The target is a VapC family PIN domain ribonuclease from the Terrabacteria group, possibly one domain of a longer protein. Its binding site combines helices and loops, with aromatic and hydrophobic side chains set among charged ones.

Target sequence: MGGRGVVRRQFVDSSFYYALAKEEDPNHQIAAAAAAHKDVMFCTSRYVLAETMSLLTKRASKRTALKIANDVILSVETCLLDVTTTDFVDAWHLFAQYPDWDFDLIDAISFALMHREGIERALTFDYHFEQMGFTALPG

Starting nanobody: DVQLQESGGGLVQAGGSLRLSCAASGSISSFAAMGWWRQAPGKEREFVARILGLTIIRLADSVKGRFTISIDSAENTLALQMNRLKPEDTAVYYCFAGRGGSYWGQGTQVTVSS

Folding the sequences together gives this model.
């Protein structure tokens, strides 16, 4: 009953893009299968893009980073959500309020953004999304 | 090990009000995320309301203007005030809290008759 013709939005985290970009990653095959799902609108942010680019440039190559950026993250099929000043302020407060938890600022920005946008599902391998009440896919 | 217990559910006529409460075995103010989800028969569990960091509140569009979420630190409870209830609000309502783990209550039934 999810409504035929209603496309669910899923927020894509950098851990998912990293696994998708690196064939040798233990989560690569799971990420590739999830990314092929046609009934989903994949959304992300420029902060996730920046984090993904930094990780892949350092741990793989700039060519690998540019390939996933151009083919997936910046494609017309990806919904690139703007992070508002309010989202960033909310994220900062959240990040600072729980110094004994190890989620980083990019995670907090994603939480604030997803919260404001009403996006309940994330493609991520980061367990912090589930701890914040979001549905973490593919698992 | 965190235990969450919902209360306040029941049968109410359309247009009526109910207040749900969620009690936690630990300090409720220590959680980074708290909220309410609901599940109607034959449907997926859906988001109703959430507080991040004790202050950042979002309500689902379907309940905006009718529902209010709040934390009462003195009572150590999360509350959901539900006004102008509609038959489509009929569901089991679940309390959620997140800190170092994901914790869900057992659920409380809300039934809105027409």
């Amino acid at each position: 009953m999810g409504g035929r013709g209603v496309v669910r939005r899923q927020f894509v985290d950098s851990s998912f893009y990293y696994a998708l970009a690196k064939e040798e990653d233990p989560n690569h095959q799971i990420a590739a299968a999830a990314a092929a799902h046609k009934d989903v609108m994949f959304c992300t942010s420029r902060y996730v893009l920046a984090e993904t680019m930094s990780l892949l440039t350092k741990r793989a190559s700039k060519r690998t980073a540019l390939k996933i950026a151009n083919d997936v993250i910046l494609s017309v099929e990806t919904c690139l959500l703007d992070v508002t000043t309010t989202d960033f302020v909310d994220a900062w407060h959240l990040f600072a309020q729980y110094p004994d938890w190890d989620f980083d600022l990019i995670d907090a920005i994603s939480f604030a953004l997803m919260h404001r946008e009403g996006i309940e599902r994330a493609l991520t391998f980061d367990y912090h999304f589930e701890q914040m009440g979001f549905t973490a896919l593919p698992g | 090990d965190v235990q969450l217990q919902e209360s306040g559910g029941g049968l109410v006529q359309a247009g009526g009000s109910l207040r749900l409460s969620c009690a936690a075995s630990g300090s409720i103010s220590s959680f980074a995320a708290m909220g309410w989800w609901r599940q109607a028969p034959g449907k997926e569990r859906e988001f109703v309301a959430r507080i991040l960091g004790l202050t950042i509140i979002r309500l689902a569009d379907s309940v905006k203007g009718r529902f209010t979420i709040s934390i009462d630190s003195a009572e150590n409870t999360l509350a959901l005030q539900m006004n102008r209830l509609k038959p489509e609000d009929t569901a089991v309502y679940y309390c959620f809290a997140g800190r170092g783990g994901s914790y869900w209550g057992q659920g409380t039934q809300v039934t809105v008759s027409s």

All structures and binding effects here are computed, not measured. Numbering runs sequentially along each chain rather than following an antibody scheme. Substitutions are always in the nanobody, and the starting design is the first lead.

Q: Consider serine in place of Gly53, proline in place of Gly98 and tyrosine in place of Gly100. Do they raise, lower or preserve predicted binding?

A: They lower it sharply, leaving no reliable binding mode. In CDR2, Gly53 makes a backbone hydrogen bond to target Gln97, while the CDR3 glycines graze target Trp101 and Gln131. Lost flexibility may matter, but no substitution is isolated.

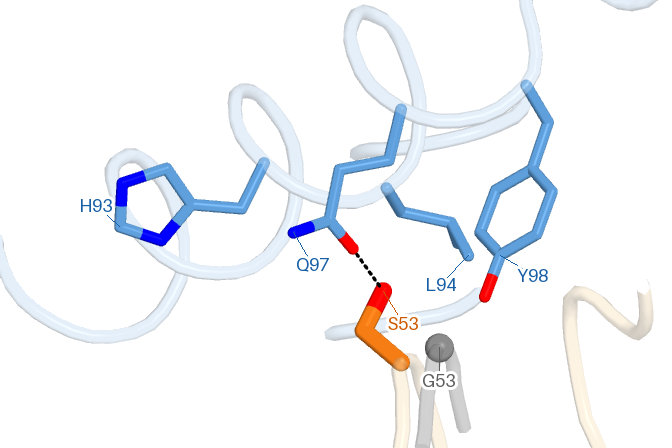
Serine in place of Gly53 near target Gln97 and Tyr98, with the old side chain gray, the new one orange and target residues blue. Throughout, dashed lines are the polar contacts of just the one model drawn; the discussion ignores those that don't recur across predictions.

Q: Does the variant with tyrosine in place of Leu52 gain or lose predicted affinity?

A: It loses a great deal and cannot be placed with confidence. Leu52 in CDR2 rests against target His115. The surroundings are largely hydrophobic, so tyrosine's polar hydroxyl may be hard to accommodate.

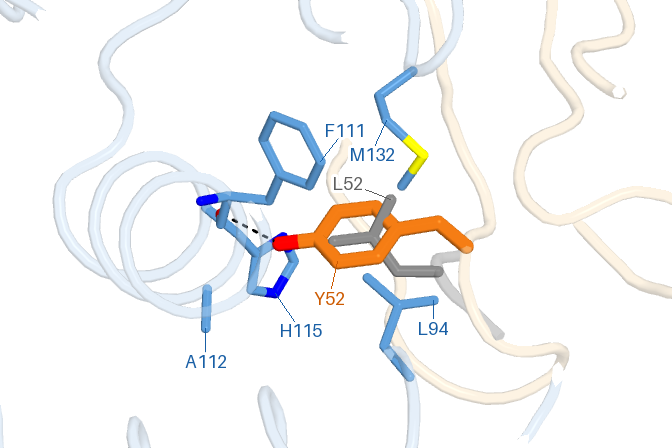
Tyrosine in place of Leu52 near target Leu94, Phe111 and His115.

Q: Is proline in place of Leu52, with leucine in place of Ile56 and asparagine in place of Gly100, a predicted upgrade?

A: No, it is a large downgrade, with no dependable complex. Ile56 in CDR2 lies against target Asp90 and hydrogen-bonds through its backbone to target His115. Proline might distort this loop, though the other substitutions could also contribute.

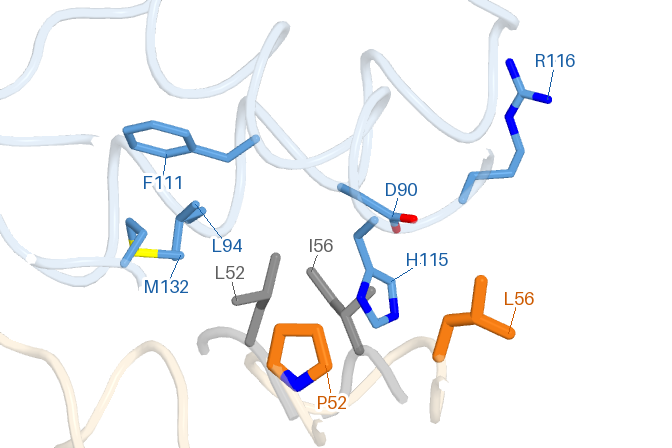
Proline in place of Leu52 and leucine in place of Ile56 near target Asp90 and His115.

Q: With phenylalanine in place of Leu52, alanine in place of Gly53 and valine in place of Ile57, would predicted binding remain the same?

A: No, it would increase, and this variant becomes the current lead. Where leucine meets only target His115, Phe52 also reaches target Leu94, Phe111, Met132 and Phe134. Ala53 trades the hydrogen bond to target Gln97 for contact with target Tyr98, Val57 stays peripheral, and nanobody Arg58 loses some packing. A nonpolar ring filling the hydrophobic pocket is a plausible explanation, though it is not tested alone.

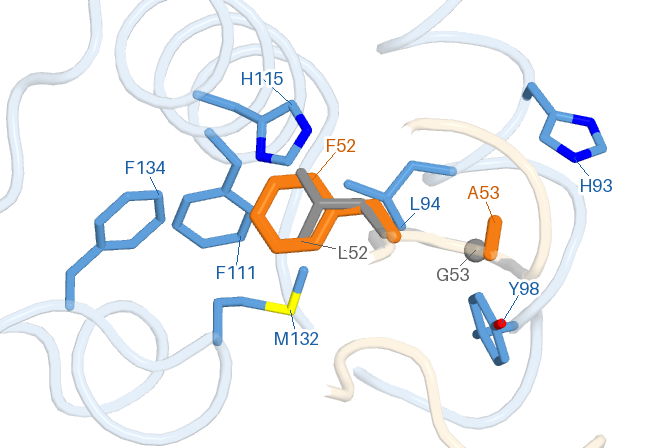
Phenylalanine in place of Leu52 and alanine in place of Gly53 near target Leu94, Tyr98, Phe111 and Phe134.

Q: Consider isoleucine in place of Phe96. What happens to predicted binding?

A: It falls steeply, and no convincing arrangement emerges. Phe96 in CDR3 lies over target Met132 and Gly133. Glycine leaves the backbone exposed, which probably suits a flat ring better than a branched chain.

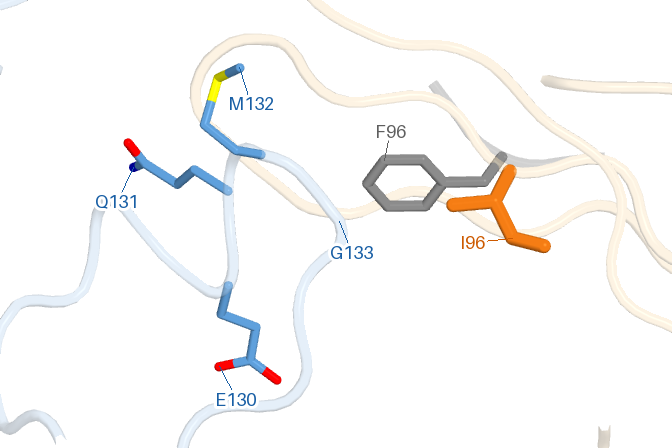
Isoleucine in place of Phe96 near target Met132 and Gly133.

Q: Does asparagine in place of Arg99 gain or lose predicted affinity compared with the current lead?

A: It gains affinity and is carried forward. Both the long, charged arginine and the short, neutral asparagine sit against target Trp101, so the contacts of this CDR3 position do not explain the gain.

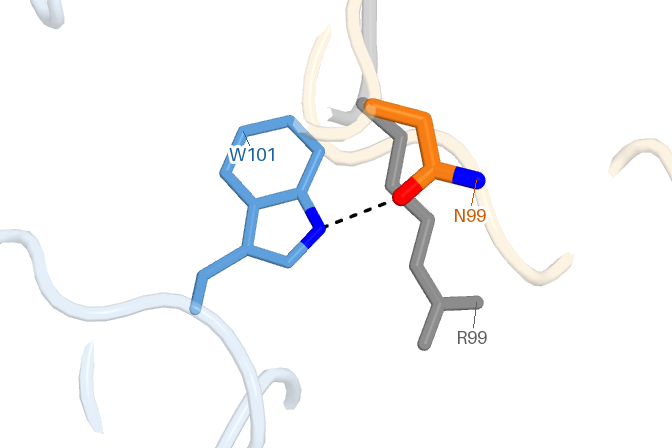
Asparagine in place of Arg99 beside target Trp101.

Q: Is arginine in place of Ser30 an upgrade for predicted binding?

A: No, it is a sideways move and is not kept. Ser30 in CDR1 skims target Tyr98 and Trp101, and arginine only brushes Tyr98, apparently finding no partner for its charge.

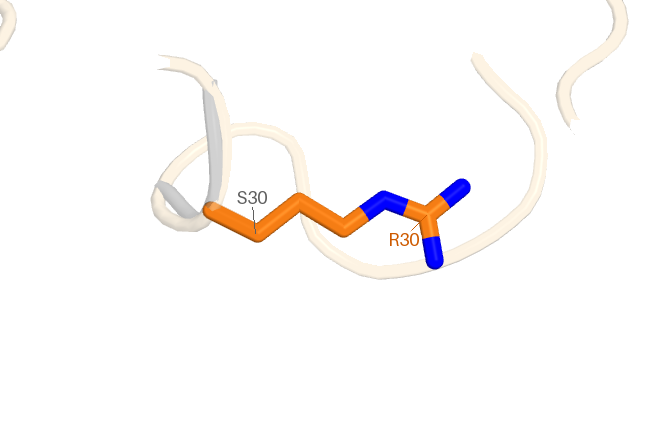
Arginine in place of Ser30, with no target residue close enough to be drawn.

Q: With tyrosine in place of Ala53, alanine in place of Val57 and arginine in place of Ser102, would predicted binding hold steady?

A: No, it would decrease greatly. Despite its size, Tyr53 makes less contact with target Tyr98 than alanine does, and position 57 stays marginal. In CDR3, Arg102 replaces a hydrogen bond to the backbone of target Glu130 with a salt bridge to that residue. A new charge pair evidently does not guarantee a better design.

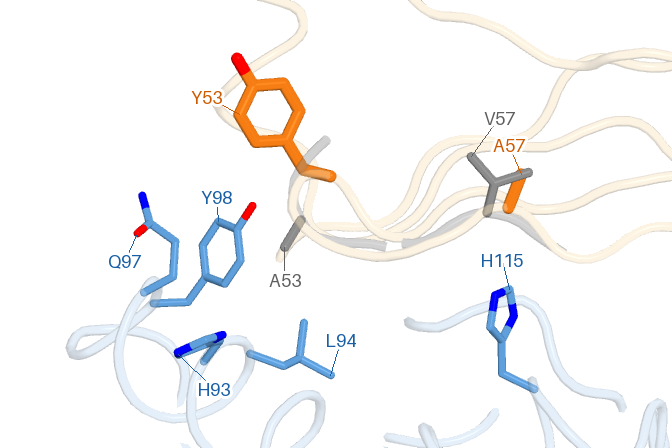
Tyrosine in place of Ala53 and alanine in place of Val57 near target Tyr98 and His115.

Q: Consider isoleucine in place of Arg50, leucine in place of Phe96 and glycine in place of Ser102. Does predicted binding rise, fall or hold?

A: It falls heavily, and the placement becomes uncertain. Arg50 in CDR2 forms a salt bridge with target Glu120 and a hydrogen bond to target His115, neither possible for isoleucine's side chain. The ring at 96 and hydroxyl at 102 also disappear, so the cause may be shared.

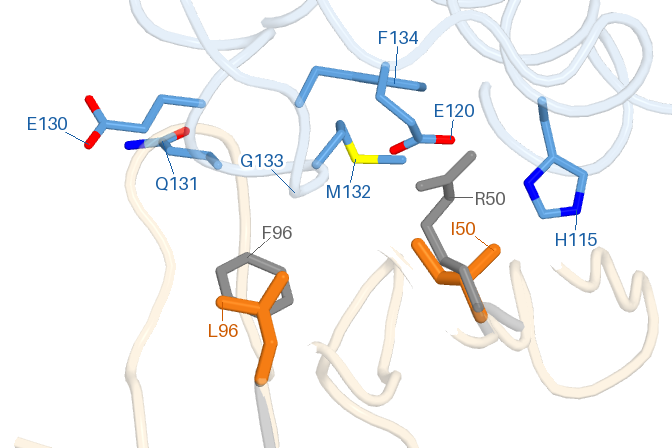
Isoleucine in place of Arg50 and leucine in place of Phe96, laid onto the earlier design's pose near target Glu120 and Met132.

Q: Does the variant with aspartate in place of Phe96, phenylalanine in place of Gly101 and tryptophan in place of Ser102 gain or lose predicted affinity?

A: It loses much of it, with no trustworthy docking. Aspartate brings charge to where Phe96 covers target Gln131, Met132 and Gly133, while the new rings may crowd CDR3 near target Glu130 and Gln131.

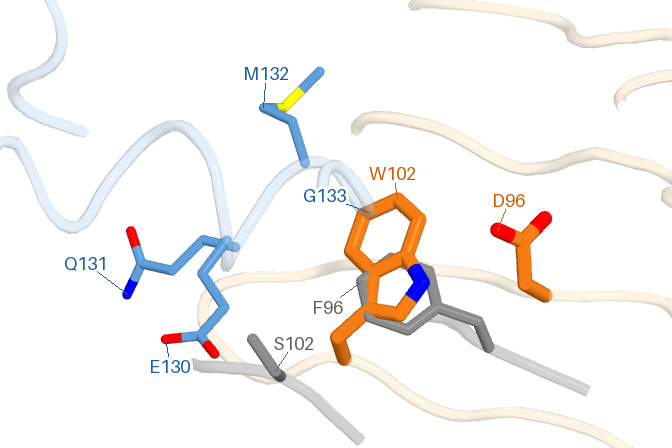
Tryptophan in place of Ser102 and aspartate in place of Phe96 near target Glu130 through Gly133.

Q: Is tyrosine in place of Arg50, with valine in place of Ile56 and arginine in place of Asn99, a predicted upgrade?

A: No, it is a major downgrade, lacking a credible complex. Tyrosine cannot keep the salt bridge to target Glu120, valine offers less surface to target Asp90, and Arg99 undoes an earlier gain. Their separate costs are unknown.

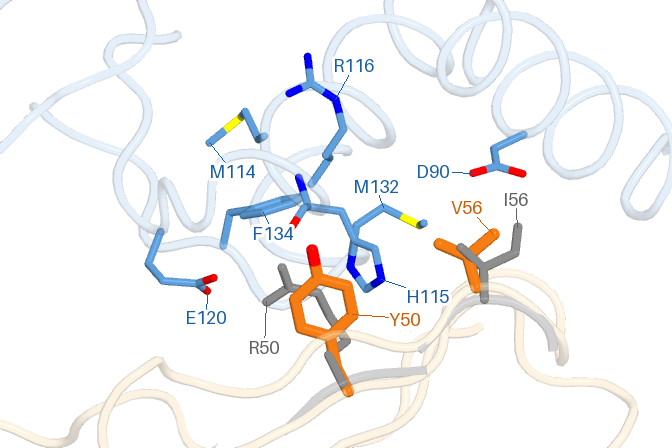
Tyrosine in place of Arg50 and valine in place of Ile56, laid onto the earlier design's pose near target Asp90 and Glu120.

Q: With leucine in place of both Ser29 and Met34, and proline in place of Gly100, would predicted binding be unchanged?

A: No, it would increase, making this the current lead. The new side chains hardly engage the target, and Pro100 gives up glycine's backbone hydrogen bond to target Gln131. Elsewhere, Ser30 gains a backbone hydrogen bond to target Trp101, Ala32 reaches target Phe103 and Ala53 meets target Leu94, while contacts with target Tyr98 fade. The benefit may therefore come from reshaped loops.

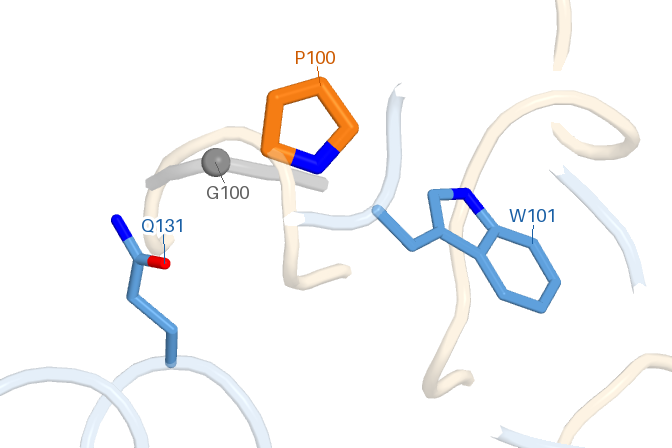
Proline in place of Gly100 near target Trp101 and Gln131.

Q: Consider alanine in place of Ser102. Does it raise, lower or preserve predicted binding?

A: It roughly preserves it, and serine stays. In the current lead, Ser102 only grazes target Glu130 and Gln131, as does alanine, so the hydroxyl seems dispensable.

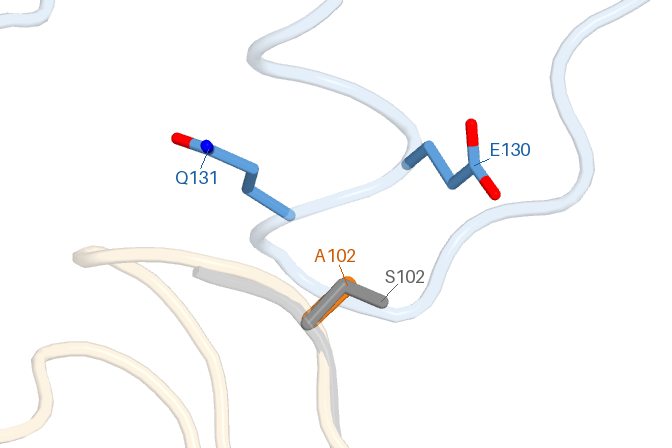
Alanine in place of Ser102 near target Glu130 and Gln131.

Q: Is affinity predicted to be gained or lost with histidine in place of Ala53, tryptophan in place of Phe96 and valine in place of Gly101?

A: It is lost by a wide margin, and no clear binding mode remains. Ala53 now nestles against target Leu94 and Trp101, and Phe96 covers target Gln131 through Gly133. Every substitution adds bulk, suggesting crowding.

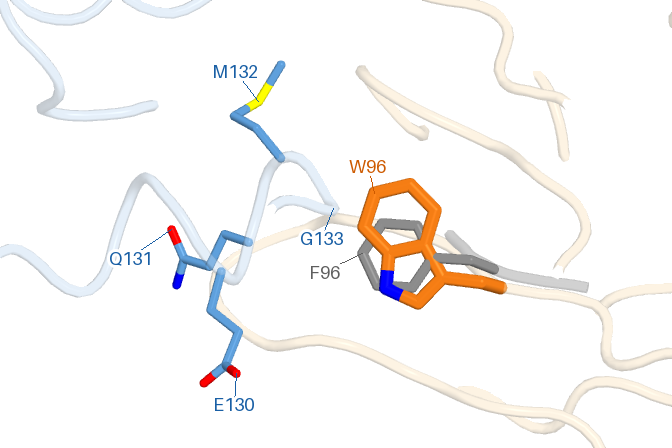
Tryptophan in place of Phe96 near target Gln131, Met132 and Gly133.

Q: Is leucine in place of each of Ala32, Ala53 and Phe96 a predicted upgrade?

A: No, it is a severe downgrade, without a reliable placement. Ala32 in CDR1 fits against target Trp101, Phe103 and Met132. Leucine may be too large at either alanine, although losing the Phe96 ring could be enough by itself.

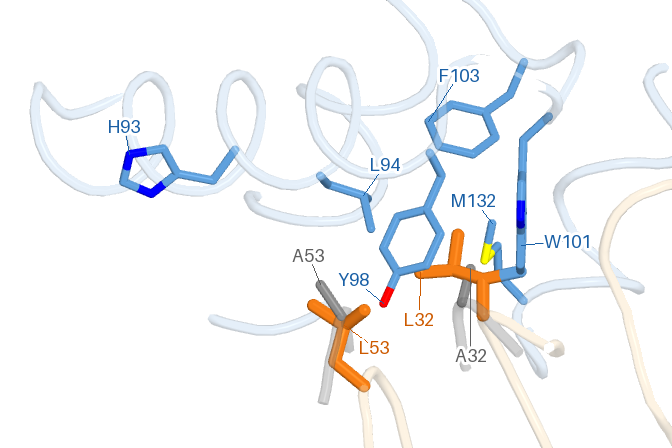
Leucine in place of Ala32 and Ala53 near target Leu94, Trp101, Phe103 and Met132.

Q: With leucine in place of Phe52, glycine in place of Leu54 and arginine in place of Pro100, would predicted binding remain the same?

A: No, it would decrease. Leu52 keeps only the contact with target His115, and position 54 stays marginal. Arg100 touches target Trp101 and makes a backbone hydrogen bond to target Gln131, while CDR1 shifts back toward target Tyr98. The emptier pocket is a likely cause, though not an isolated one.

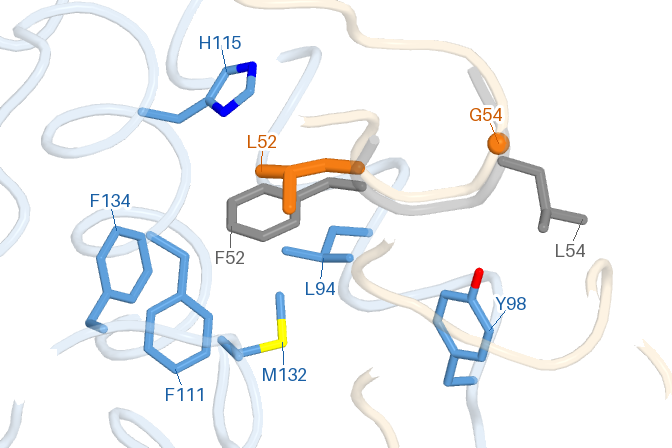
Leucine in place of Phe52 and glycine in place of Leu54 near target Tyr98, Phe111 and His115.

The best design overall carries Leu29, Leu34, Phe52, Ala53, Val57, Asn99 and Pro100. It is predicted to bind far better than the start, with a confidently modelled interface.

Final sequence: DVQLQESGGGLVQAGGSLRLSCAASGSILSFAALGWWRQAPGKEREFVARIFALTIVRLADSVKGRFTISIDSAENTLALQMNRLKPEDTAVYYCFAGNPGSYWGQGTQVTVSS

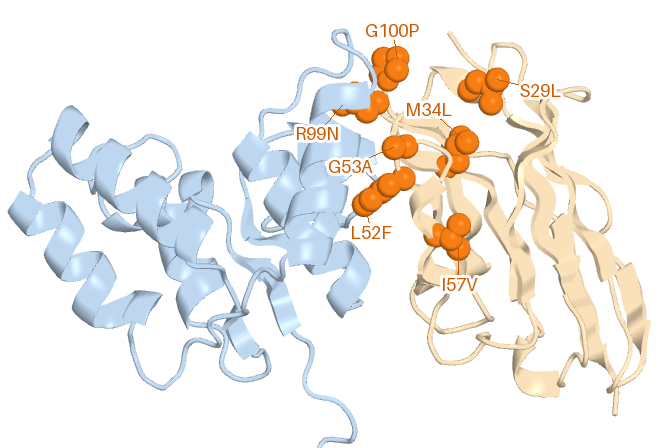
The final complex, with the target pale blue, the nanobody pale orange and side chains that differ from the start as orange spheres.

The predictions favor phenylalanine at nanobody position 52, among target Leu94, Phe111, His115, Met132 and Phe134, and another at 96, over target Gln131 through Gly133. Small alanines at 32 and 53 appear to suit the close approach to target Trp101. Asparagine is preferred to arginine at 99, and in the final model it hydrogen-bonds to target Asp102 and Gln131.

Around this core, nanobody Arg50 pairs with target Glu120, framework Glu44 pairs with target Arg8 and Arg121, and Ile56 and Arg58 make backbone hydrogen bonds with target His115. The predictions argue against tyrosine at 52 and isoleucine at 96. Less directly, since those substitutions come in groups, they discourage other replacements for Phe96, removing Arg50 and enlarging Ala32 or Ala53.